Our target is a DUF3872 domain-containing protein from Bacteroidota, possibly just one domain of it.

Target sequence: MKLFFIIHFFLVAAIYGCRDAKPVLIQEFIPGTYIRFSSHELGKEHDTLTISVQNENATQYKITRRWKYERTGEAPEYQLIKTAGIYRDTENLLEDMDTGDLYSFDLKQNCLFIGTIKYQML

Starting nanobody, numbered sequentially rather than by an antibody scheme: QVQLQESGGGLVQAGGSLRLSCAASGRISGNQLLGWFRQAPGKEREFVAAVLWLNGSTYNADSVKGRFTISRDNAKNTVSLQMNSLKPEDTAVYYCAASAVISLGRGDYVYWGQGTQVTVSS

Every structure here, and the direction of every binding change, comes from computation and has not been checked by measurement.

We begin with S29->R/I102->W/D108->S, made on the starting nanobody, which is our template, meaning the best design so far. In CDR1, S29 hydrogen-bonds to target T99 and D101. In CDR3, I102 rests on target R65, W67 and Q79, and D108 forms a salt bridge with target R36. In predicted binding, this variant is a step backward, so the template stays. R29 pairs with target D101 and W102 extends to target I81, but S108 has no steady partner, and binder L52, Y59 and V101 lose some packing. Those losses may outweigh the gains, though we cannot single out one substitution.

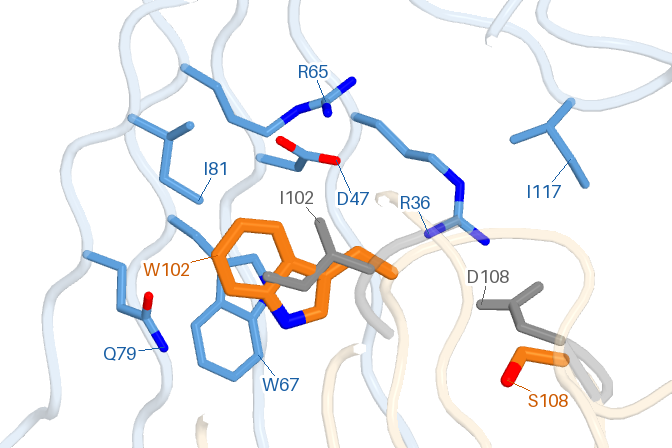
I102->W and D108->S near target R36, R65, W67, Q79 and I81, with old side chains gray, new ones orange and target residues blue. In every panel, a dashed line is a polar contact in that particular model; the description keeps to bonds found in a majority of the models.

Next is G30->S, at a CDR1 glycine that only grazes target T99. This likely makes a tighter binder, and it becomes the template. S30 lightly touches target I81 and T99, while binder S29 settles against T99 and gives up its hydrogen bond to target D101. The contacts explain little, but replacing a flexible glycine may steady the loop.

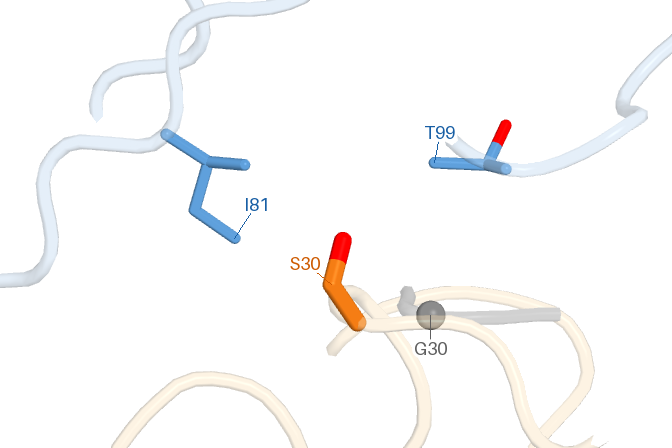
G30->S beside target I81 and T99.

Now take S103->R. This CDR3 serine sits in light contact with target R36, E45 and W67. Following the substitution, the nanobody is predicted to bind much less tightly, and we keep the serine. No reliable pose emerges. Arginine might pair with target E45, but it probably lacks room and would bring positive charge near target R36.

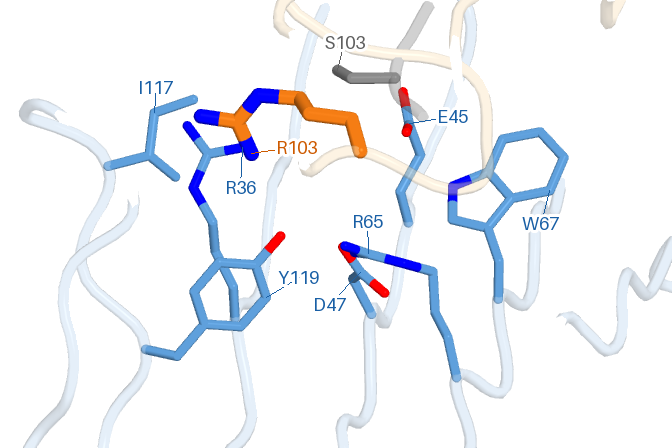
S103->R laid onto the template's pose, with target R36, E45, D47, R65 and W67.

S103->K puts lysine in place of the same serine, beside the same target residues. Per the model, binding moves sharply downward, again without a trustworthy pose. Lysine is slimmer than arginine but still long and positive, so either size or charge could be responsible.

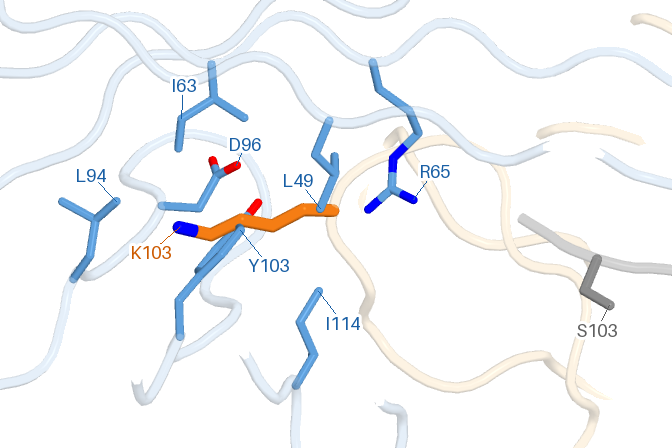
S103->K laid onto the template's pose, with target L49, I63, R65, Y103 and I114.

Back in CDR1, we have R27->N/S29->G/S30->Q. In the template, R27 and S29 hydrogen-bond to the backbone of target D98 and T99, respectively, and S30 brushes target I81 and T99. In computed binding, this is neither a gain nor a loss, and the template stands. N27 and G29 hold no steady contacts, while Q30 skims target I81, T83, D98 and T99. The lost hydrogen bonds seem dispensable, unless the glutamine makes up for them.

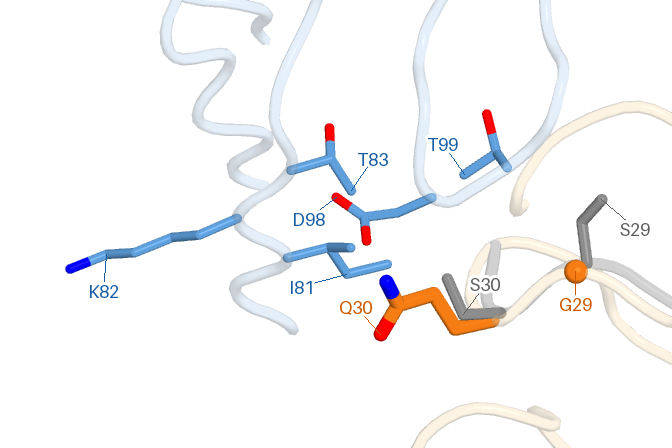
S29->G and S30->Q near target I81, T83, D98 and T99.

With S103->L, the serine by target R36, E45 and W67 becomes hydrophobic. This likely makes a far looser binder than the template, and the model finds no convincing pose. Leucine has no charge, so bulk looks like the problem it shares with arginine and lysine.

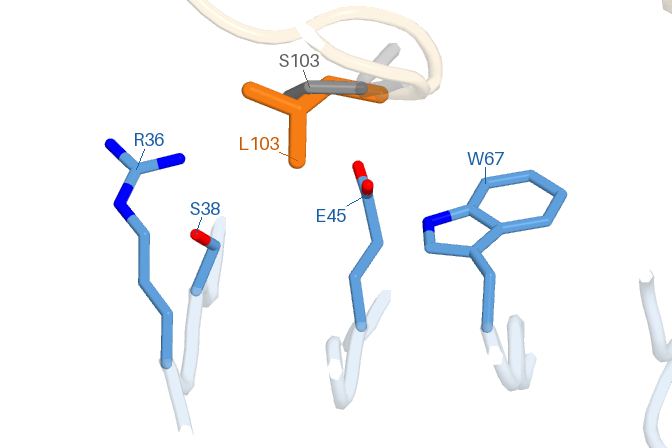
S103->L laid onto the template's pose, with target R36, S38, E45 and W67.

Consider L52->T/N55->E/L104->I. In CDR2, L52 packs against target Q79 and N55 hydrogen-bonds to it. In CDR3, L104 lies on target W67 and Y69, its backbone bonded to target E45. This variant is expected to bind much less tightly, and we set it aside. I104 keeps the leucine's contacts and adds target L42, but T52 and E55 scarcely reach Q79. Binder Y59 also loses its bond to Q79, and binder L54 leaves target I81. The loosened CDR2 grip is the likeliest cause.

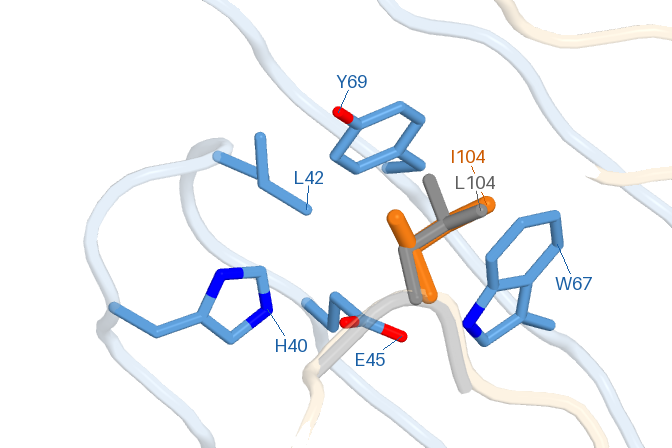
L104->I among target H40, L42, E45, W67 and Y69.

S57->N changes another CDR2 residue that hydrogen-bonds to target Q79. Per the model, binding moves neither up nor down, so S57 stays. N57 bonds to target E77 instead, and binder Y59 makes the same switch. Trading one polar partner for another apparently comes out about even.

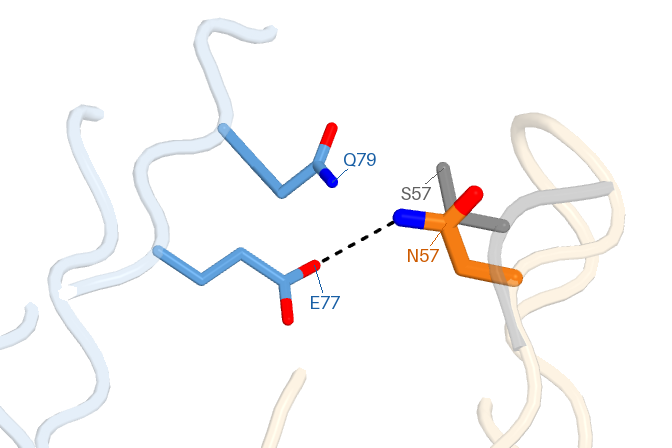
S57->N beside target E77 and Q79.

L52->I swaps the leucine lying against target Q79 for its isomer. In predicted binding, this is a step backward from the template. I52 still packs on Q79, and the only contact lost is between binder N31 and target T99. Branching closer to the backbone may nudge the neighboring loop, but the contacts offer no firm explanation.

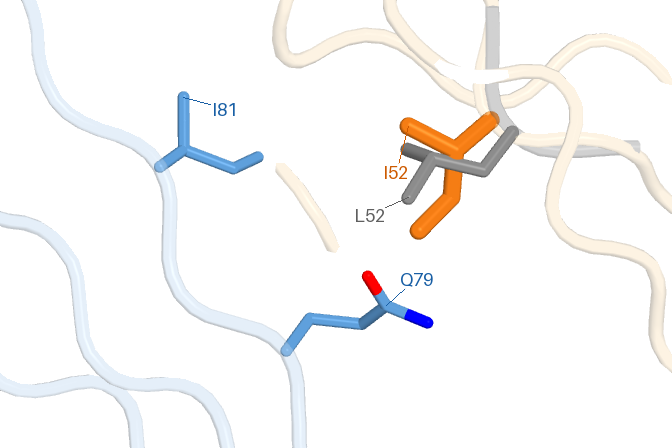
L52->I beside target Q79 and I81.

Now for S30->V/G105->H/D108->W. S30 grazes target I81 and T99, G105 in CDR3 grazes target H40 and E45, and D108 pairs with target R36. The result is likely a much looser binder, with no dependable pose, and we discard it. We cannot separate the substitutions, but this variant, like the earlier one carrying S108, removes the acid facing R36 and fares poorly.

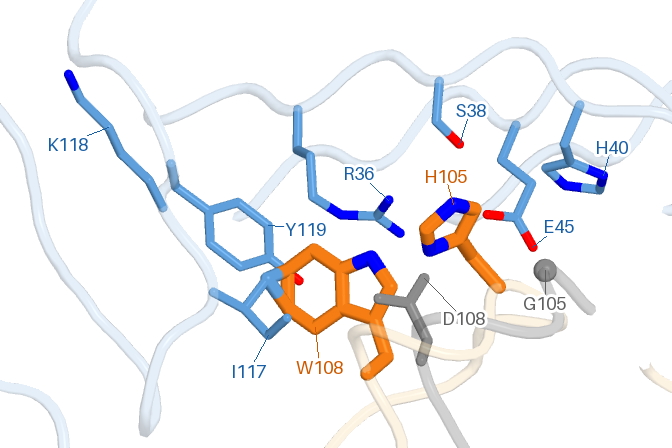
G105->H and D108->W near target R36, S38, H40, E45 and Y119.

Next comes Y59->W/I102->V/L104->Y. All of these binder residues pack on target W67. Y59, in CDR2, and L104 also lie on target Y69 and hydrogen-bond to target Q79 and E45, respectively, while I102 meets target R65 and Q79. We expect this variant to bind far less tightly than the template, and it cannot be placed with confidence. Enlarging two side chains while shrinking another probably spoils the fit around W67.

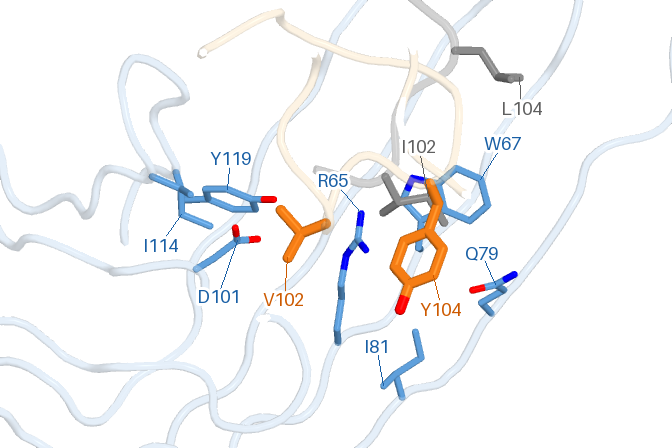
I102->V and L104->Y, with target R65, W67, Q79, I81 and Y119.

Turn to S30->N/V101->I/G105->L. S30 is barely in contact with target I81 and T99, V101 in CDR3 rests on target I114 and I117, and G105 just reaches target H40 and E45. Per the model, binding moves upward, and all three substitutions enter the template. I101 keeps both isoleucine partners and adds target R65, L105 packs against target H40, and N30 only brushes I81. The extra hydrophobic packing in CDR3 is a plausible reason, although no substitution is tested alone.

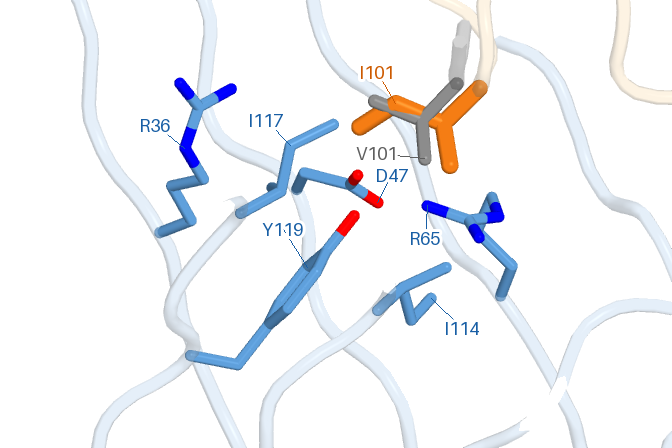
V101->I among target R36, R65, I114, I117 and Y119.

On this template, S57->L removes the hydroxyl that bonds to target Q79. In modelled binding, it is neither a gain nor a loss, so we retain serine. L57 skims target E77 and Q79, and binder Y59 again switches its bond to E77. Framework residue D62 loses both a salt bridge with target R71 and an unfavorable approach to target E74. Together with the asparagine result, this suggests that position 57 is permissive.

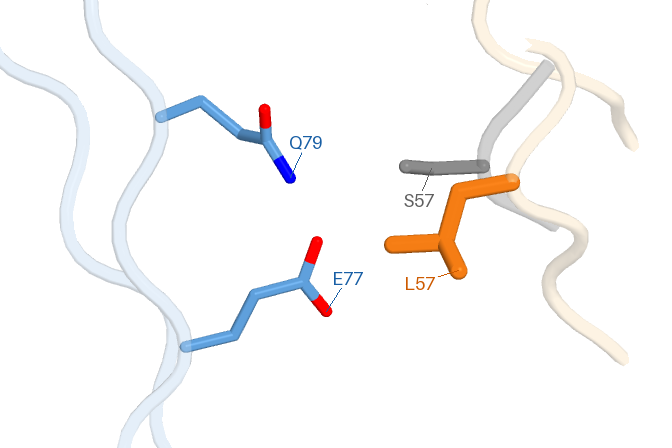
S57->L beside target E77 and Q79.

We meet S103->L again, now in the current template, where the serine lightly touches target R36 and E45. It likely makes a far looser binder, and the serine stays. This time there is a pose, but it has shifted. L103 packs on target W67 and Q79, while binder S57 and Y59 lose their bonds to Q79 and binder N31 loses its bond to target D101. The leucine seems to find room only by displacing the nanobody.

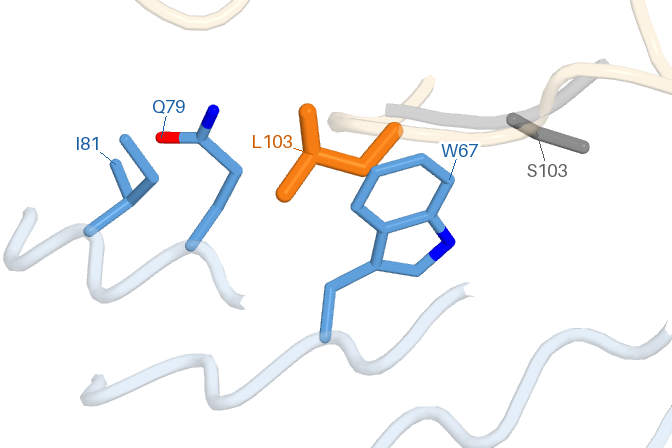
S103->L with target W67, Q79 and I81, the template laid onto the variant's pose.

Take L52->M/A100->V/I101->W. L52 lies against target Q79, A100 in CDR3 grazes target D101 and I117, and I101 packs on target R65, I114 and I117. The nanobody is then predicted to bind much less tightly, so none is kept. M52 still meets Q79 and V100 packs on I117, but W101 leaves R65 and I117, lying instead on target I114 and Y119. Binder S29 and N31 lose their bonds to target T99 and D101. Tryptophan may be too large here, though the other substitutions could contribute.

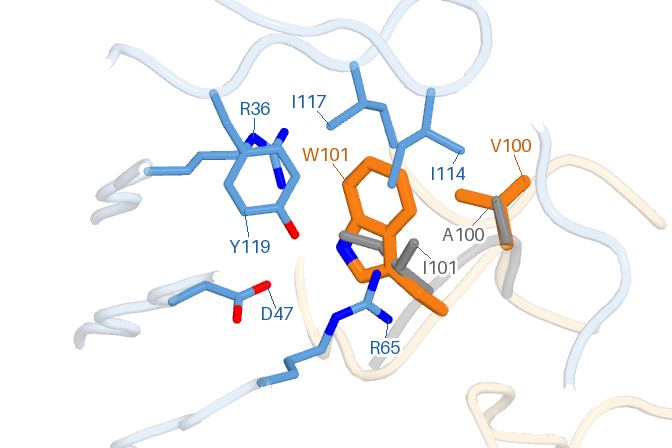
A100->V and I101->W near target R65, I114, I117 and Y119.

A100->L changes only that alanine beside target D101 and I117. Per the model, binding holds about level, and the template is unchanged. L100 packs on target I114 and I117, so there is room for it. It may add little because binder I101 already covers those residues.

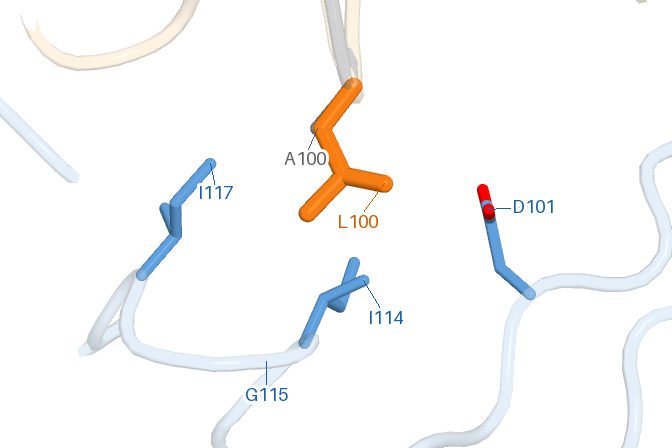
A100->L beside target D101, I114, G115 and I117.

Then we have L34->M/A100->P/I101->V. L34, in CDR1, has no steady target contact, A100 grazes target D101 and I117, and I101 spans target R65, I114 and I117. In predicted binding, this is a large step backward, and we drop it. M34 stays off the target, P100 packs on target I114 and I117, and V101 touches target I117 and Y119. Binder R27, S29 and N31 lose contacts with target D98 and T99. Valine served at 101 in earlier templates, so proline's backbone constraint or an internal disturbance from M34 may matter too.

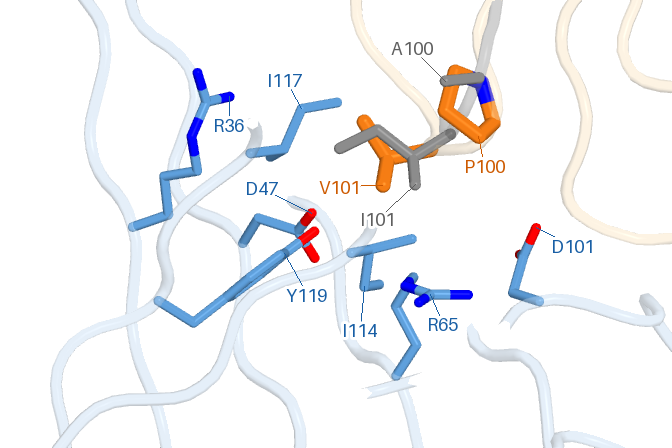
A100->P and I101->V near target R65, D101, I114, I117 and Y119.

Now consider I101->Y/I102->L/L104->M. I101 rests on target R65, I114 and I117, I102 on target R65, W67 and Q79, and L104 on target E45 and Y69. This likely makes a much looser binder, and the template stays. Y101 hydrogen-bonds to target R36 but leaves I114, L102 exchanges packing on R65 for a backbone bond, and M104 adds target L42 and W67. The new contacts do not explain the drop, though the original shapes may simply fit better.

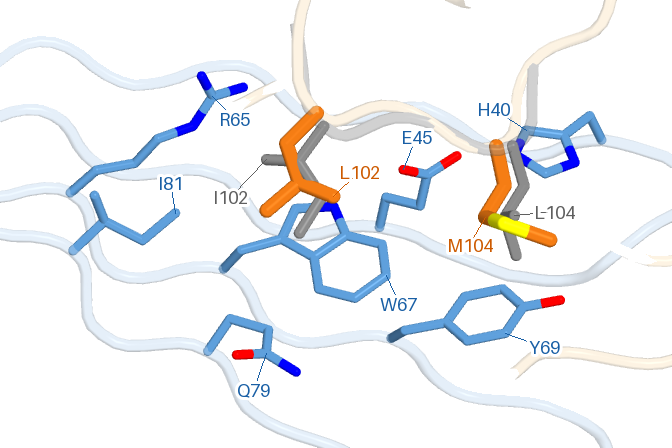
I102->L and L104->M among target H40, E45, R65, W67, Y69 and Q79.

The best design overall is the start plus G30->N/V101->I/G105->L. It has a confidently modelled interface and is predicted to bind more tightly than the starting nanobody.

Final sequence: QVQLQESGGGLVQAGGSLRLSCAASGRISNNQLLGWFRQAPGKEREFVAAVLWLNGSTYNADSVKGRFTISRDNAKNTVSLQMNSLKPEDTAVYYCAASAIISLLRGDYVYWGQGTQVTVSS

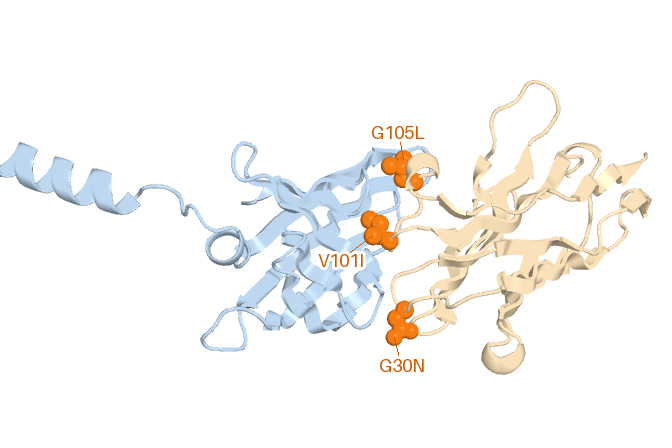
The final complex, with the target pale blue, the nanobody pale orange and the side chains that differ from the start as orange spheres.

So what does this target want? The predictions favor medium-sized aliphatic side chains from CDR3 across its strands: I101 on target R65, I114 and I117, I102 on target R65, W67 and Q79, L104 on target E45 and Y69, and L105 on target H40. Between them, binder position 103 is best left a small serine, and D108 appears worth keeping opposite target R36.

In CDR2, they favor leucine at 52 and the hydrogen-bonding N55 around target Q79, with Y59 on target W67 and Y69. In CDR1, serine or asparagine looks preferable to glycine at 30. Binder positions 57 and 100 accept leucine without predicted benefit, and the hydrogen bonds from 27 and 29 seem negotiable.

The clearest things to avoid are a bulky residue at binder position 103 and, less severely, isoleucine at 52. Aromatics at 101, 102 or 104, proline at 100 and loss of the acid at 108 also accompany weaker predicted binding, but only in combined variants, so those warnings are more tentative.